The target is an FeS cluster biogenesis domain-containing protein from Bacillaceae.

Target sequence: MEMRISEKAVELYKKEMDLVAGDALRLYVRVGGCGSGGFSVGVTKDEPSKKSFIKSKSGIRFFVEEEDFWYLNGMVIDFDEDLNYVTFDNPNLRDVENPNSN

Starting nanobody, numbered sequentially along the chain: ELQLVESGGGLVQAGGSLTVSCAASGRTFRILYMAWSRQAPGKERELVAGITSGGLIVYADTVKGRFTISRDNAKNTLYLQMNSLKPEDTAMYYCAAIGLLDSETYELSRYWGQGTQVTVSG

Predicted starting complex, target first:
């Protein structure tokens, strides 16, 4: 399981969700986002299971449950300064979720 | 090793209906995601519909309201019910799956079927 989260993205989540050191934040698959019928990443406070993948950064435990590994494996979570917004990019999904996407 | 075999394609008149299916067989892994994609002649492959193990469903805009994806976990079979078919739906329809091979190493694998042809006349 490979997942990357930029420092700036973590700082945005800390502020937007009032996180403190040791808090856990679940990344999960949800329906919605750009266009109709597409998948996107949801984010919520929760506690990881024994089977979760956990990545700690800047005192926050970001985690993914097994049901979401197919979407989150290889995800790059970054901050776009022009949009002032967290971005999600996963090269691994282009062949299955949207084969015509680049 | 998981194998995907599509069936149920054929020739159908515009406005008609057709169900294609995809049977998954072989060594059982936890299938996390299954999808239908299609490729028409001279076009790039596109996602038609997808379904997660948790029951989340997505559709391409071009098929929403006309197509229904479903999954029978007992038979390891994925279905696509296609209603109100149009000539533009003519394509090779491919089944795809992503399986979890090992939860401790987070090993994933991707599978594609060989496709089933759907041709819509009229």

All structures here, and all gains, losses and neutral effects, are computational estimates rather than measurements.

Round 1. R110S is predicted to weaken binding greatly. In the starting binder, R110 of CDR3 lies against target N92 and hydrogen-bonds to its backbone. Serine is probably too short to do either, and the variant cannot be placed reliably on the target. The starting design remains the running best.

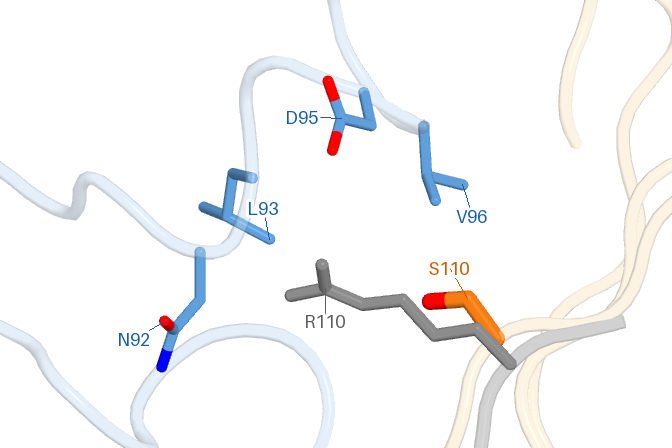
R110S overlaid on the earlier pose, with the old side chain gray, the new one orange, and target N92, L93, D95 and V96 blue. Dashes in these pictures mark polar contacts in a single prediction; a bond that most other predictions lack is treated as absent in the text.

Round 2. With Y33V, the binder's modelled hold on the target loosens sharply. Y33 in CDR1 meets a hydrophobic patch of target F39, W70 and V96. The variant has no dependable binding orientation, which suggests that a small valine cannot replace the broad ring.

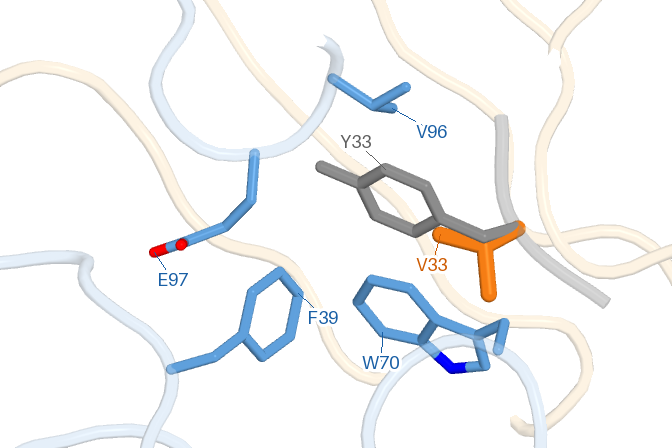
Y33V overlaid on the earlier pose, beside target F39, W70, V96 and E97.

Round 3. Upon S103E, the complex is predicted to form more readily. This CDR3 position trades a hydrogen bond to target E66 for a salt bridge to target K51, and binder R110 gains a bridge to target D95. The new charge pairs apparently outweigh having glutamate against the similarly charged E66. The change is kept.

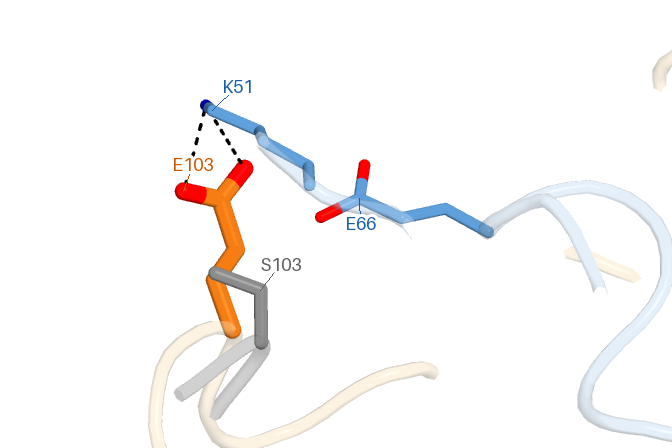
S103E with target K51 and E66.

Round 4. V58Y/I98F seems to hurt predicted binding badly. In the running best, V58 of CDR2 fits against target V31, G38 and F39, and I98 of CDR3 against target W70. Aromatic rings may crowd these sites, but no reliable complex emerges and neither change can be blamed alone.

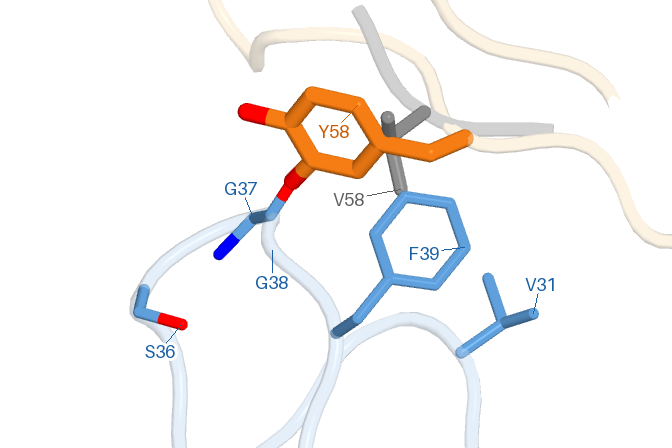
V58Y with target V31, S36, G37, G38 and F39.

Round 5. S53R/G54R improves predicted binding. Previously, these CDR2 positions offer only a glancing contact between binder S53 and target E67. Now R54 forms a salt bridge with E67, while R53 finds no lasting partner and binder W112 loses target V96. The bridge is a plausible cause, though this round does not separate the changes. Both carry forward.

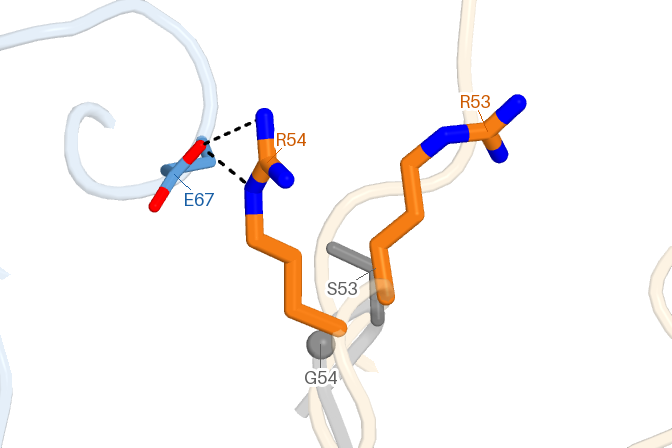
S53R/G54R with target E67.

Round 6. With I98S, the computed hold on the target becomes much looser. Binder I98 rests on target W70, and a small polar serine would presumably leave that ring less covered. The variant's placement is too uncertain to confirm this.

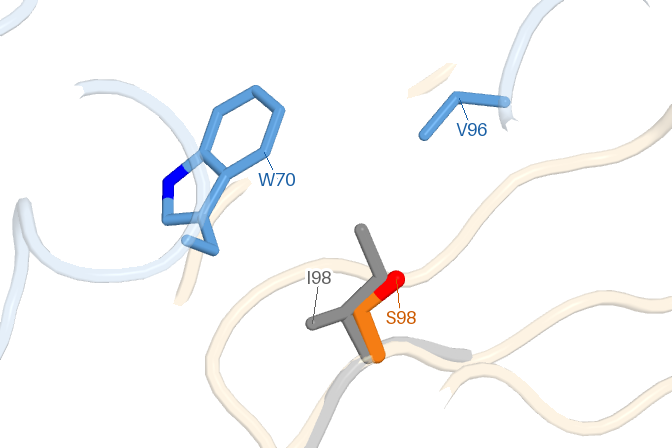
I98S overlaid on the earlier pose, beside target W70 and V96.

Round 7. Upon V58H, the complex is expected to form less readily. Histidine keeps target G38 and F39 but exchanges V31 for G37. Losing the hydrophobic pairing of two valines may cost more than is recovered by new contacts from binder E103 and Y106 to target K51.

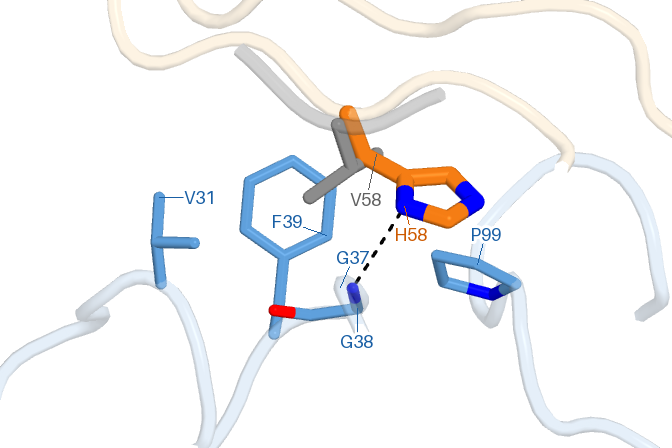
V58H with target V31, G37, G38, F39 and P99.

Round 8. I57L appears to hurt computed binding. Either side chain at this CDR2 position only grazes target V31. Elsewhere, binder R110 loses packing against target D95, while binder Y33 and W112 pick up target E97 and V96, respectively. These contacts give no clear explanation.

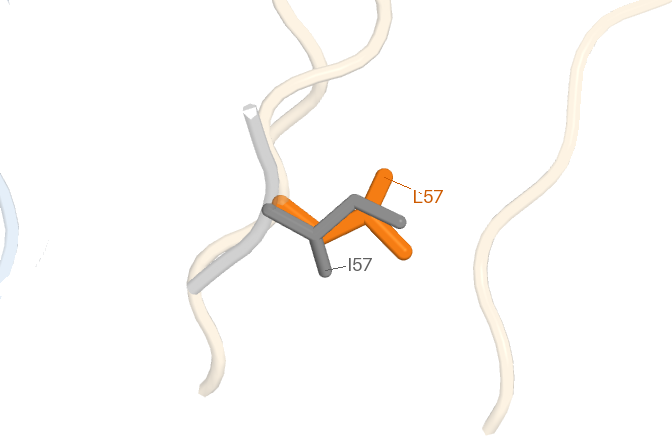
I57L, with no target residue near enough to draw.

Round 9. Y33I/Y106F greatly weakens modelled binding. Binder Y33 covers target F39 and W70, while Y106 in CDR3 touches target M1, F53 and F69 and hydrogen-bonds to the backbone of S52. The variant has no trustworthy placement. Round 2 casts suspicion on losing the ring at 33, but the share due to Y106F is unknown.

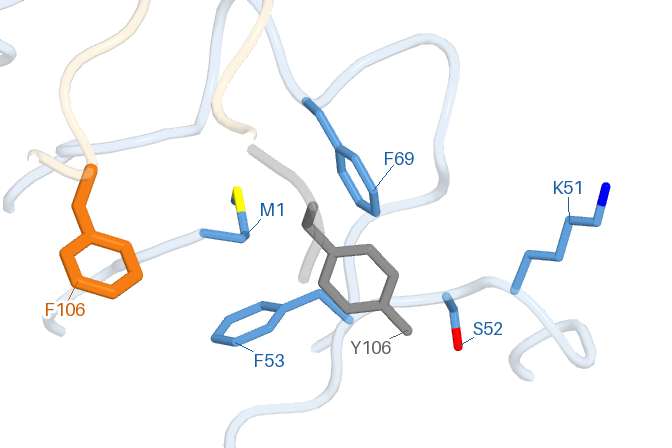
Y106F overlaid on the earlier pose, beside target M1, S52, F53 and F69.

Round 10. With Y33L, the predicted hold loosens considerably. Leucine still reaches target F39 and W70 and adds V96, so the contacts alone do not explain the drop. Hydrophobicity seems insufficient here, and tyrosine's flat ring or hydroxyl may matter.

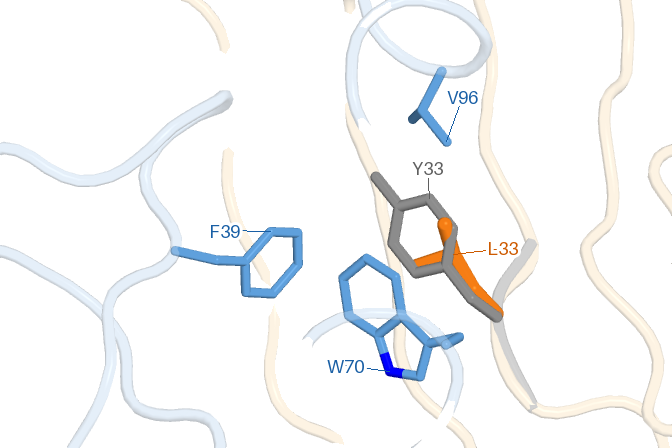
Y33L with target F39, W70 and V96.

Round 11. Upon Y106K, the modelled complex forms more readily. Lysine still lies along target F53 and F69, and a backbone-to-backbone hydrogen bond with target M1 replaces the bond to S52. Binder E103 gains packing against target K51, as does W112 against target D95, and binder R30 no longer sits near the like charge of K51. The benefit may come from the loops settling differently. This becomes the running best.

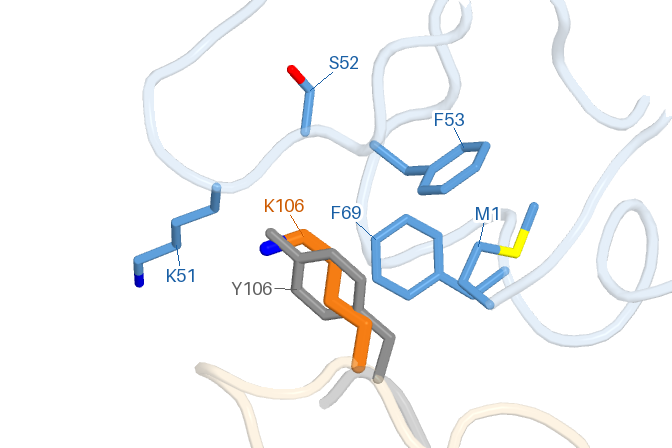
Y106K with target M1, K51, S52, F53 and F69.

Round 12. L100N seems to hurt binding in the prediction. L100 of CDR3 leans on target E66, whereas asparagine only brushes E66 and F69. Binder I98 and E103 also lose packing against target V96 and K51, respectively, so leucine may help seat the whole loop.

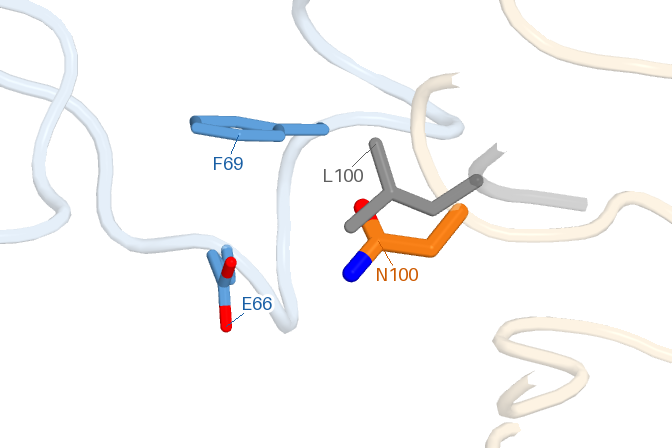
L100N with target E66 and F69.

Round 13. Y33K is computed to weaken binding severely. A flexible, charged chain replaces the ring against target F39, W70 and V96, and no convincing bound arrangement results. Burying a charge there would probably add to the cost of losing tyrosine.

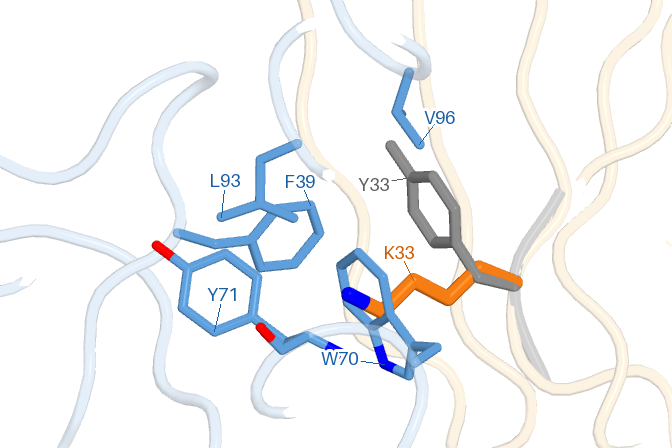
Y33K overlaid on the earlier pose, beside target F39, W70, Y71, L93 and V96.

Round 14. With R54G, the expected hold on the target loosens. Glycine gives up the salt bridge and packing with target E67. Because binder R53 stays, this reversal isolates R54 as useful, despite its closeness to the positive target R26. R54 is retained.

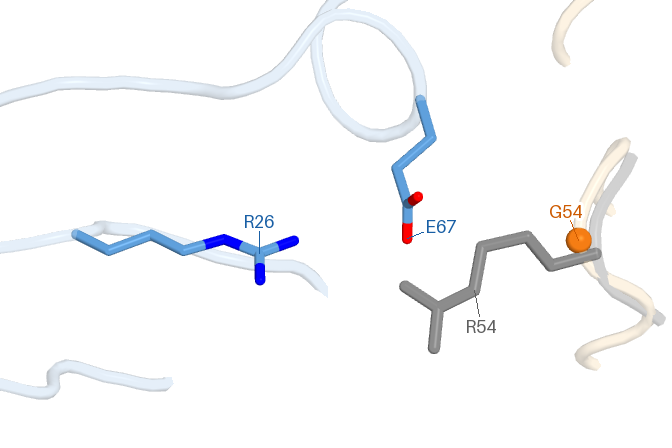
R54G with target R26 and E67.

Round 15. Upon R110N, the complex is predicted to form far less readily. Asparagine just skims target N92, losing the backbone hydrogen bond there and the salt bridge to target D95. Binder E103 also loses its bridge to target K51, and a new one from binder K106 to target E66 does not appear to compensate. As in round 1, arginine's reach and charge seem important.

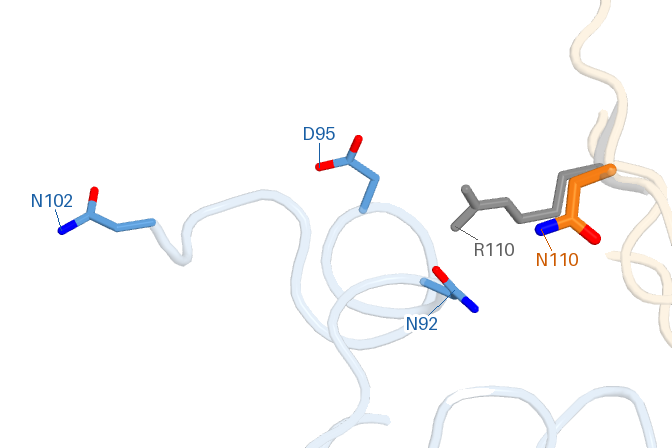
R110N with target N92, D95 and N102.

Round 16. Y33R/L108I looks very damaging to predicted binding. Besides removing the tyrosine from its hydrophobic patch, it reshapes L108 of CDR3, which nestles among target M1, F69, W70 and N73. The variant cannot be positioned with confidence. Earlier results at 33 suggest Y33R could be enough, leaving the effect of L108I unresolved.

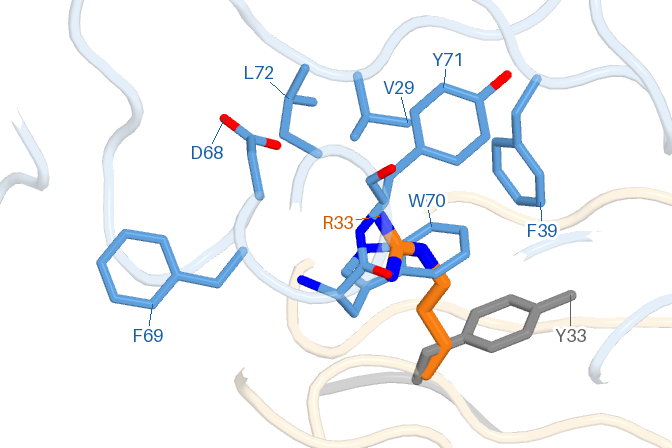
Y33R overlaid on the earlier pose, beside target residues including F39, D68, F69 and W70.

Round 17. L56Y/L100K weakens computed binding by a wide margin. L56 of CDR2 contacts target V29 and V31, and binder L100 contacts target E66. Lysine might seem suited to that glutamate, but no credible complex appears. Added bulk at 56, lost leucine packing at 100, or both could be responsible.

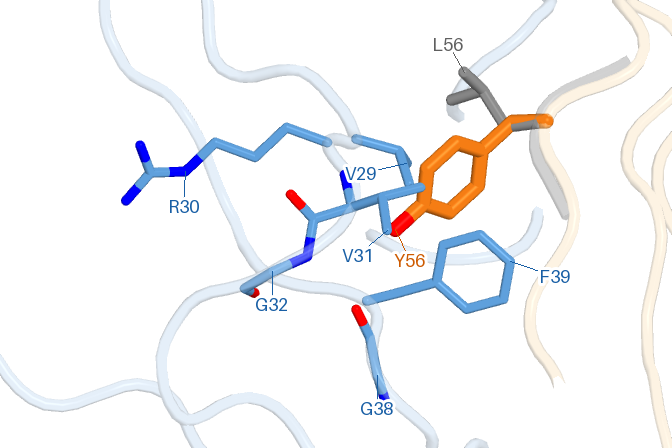
L56Y overlaid on the earlier pose, beside target residues including V29, V31 and F39.

Round 18. With L32I, the modelled hold slackens. This CDR1 residue keeps target W70 and adds F69, but binder I98 loses target V96 and binder W112 loses target D95. Branching nearer the backbone may shift how the binder sits.

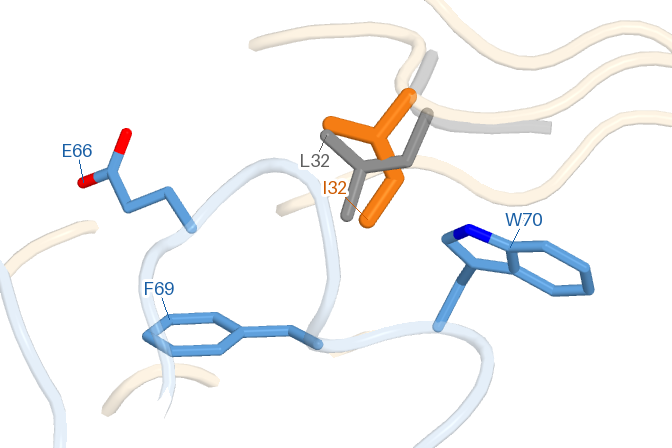
L32I with target E66, F69 and W70.

Round 19. Upon E103D, the complex is expected to form about as readily. The shorter aspartate loses packing against target K51 but keeps the salt bridge, and remains near target E66. Charge seems to count for more than length here. The running best keeps E103.

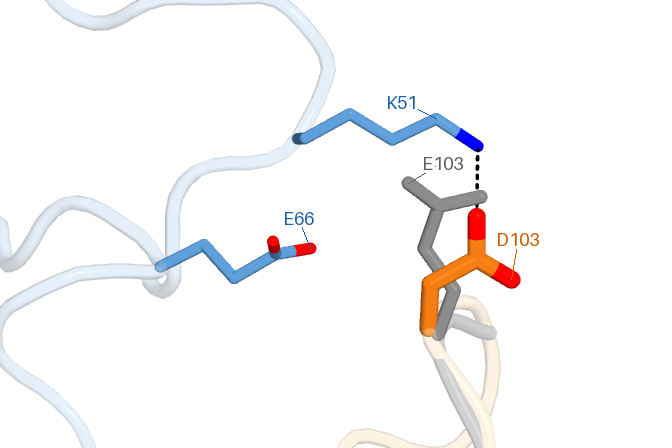
E103D with target K51 and E66.

The best design overall comes from round 11 and carries S53R/G54R/S103E/Y106K. It is predicted to bind far better than the start, with a confidently modelled interface.

Final sequence: ELQLVESGGGLVQAGGSLTVSCAASGRTFRILYMAWSRQAPGKERELVAGITRRGLIVYADTVKGRFTISRDNAKNTLYLQMNSLKPEDTAMYYCAAIGLLDEETKELSRYWGQGTQVTVSG

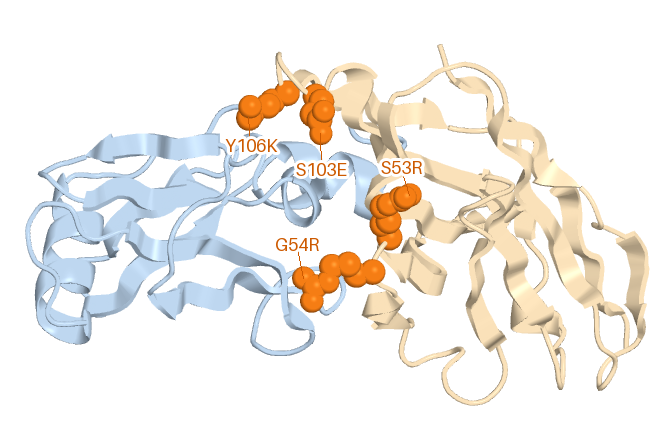
The whole final complex, with the target pale blue, the binder pale orange, and the side chains of S53R/G54R/S103E/Y106K as orange spheres.

The predictions favor a binder that covers the target's hydrophobic surface around F39, F69, W70 and V96 with closely fitting side chains. That means tyrosine at binder position 33, supported by L32, I98 and L108, although L108 is never changed alone. Binder L56 and V58 extend the nonpolar contact toward target V31, and leucine is preferred to asparagine at 100.

Around this core, they favor complementary charges: arginine at 110 for target D95 and the N92 backbone, arginine at 54 for target E67, and either acidic residue at 103 for target K51. Position 106 needs no ring, since lysine fares better there than tyrosine.

They argue against aliphatic or charged replacements for Y33, short polar residues at 98 or 110, and histidine at 58. Even exchanges between leucine and isoleucine, at 32 and 57, reduce predicted binding.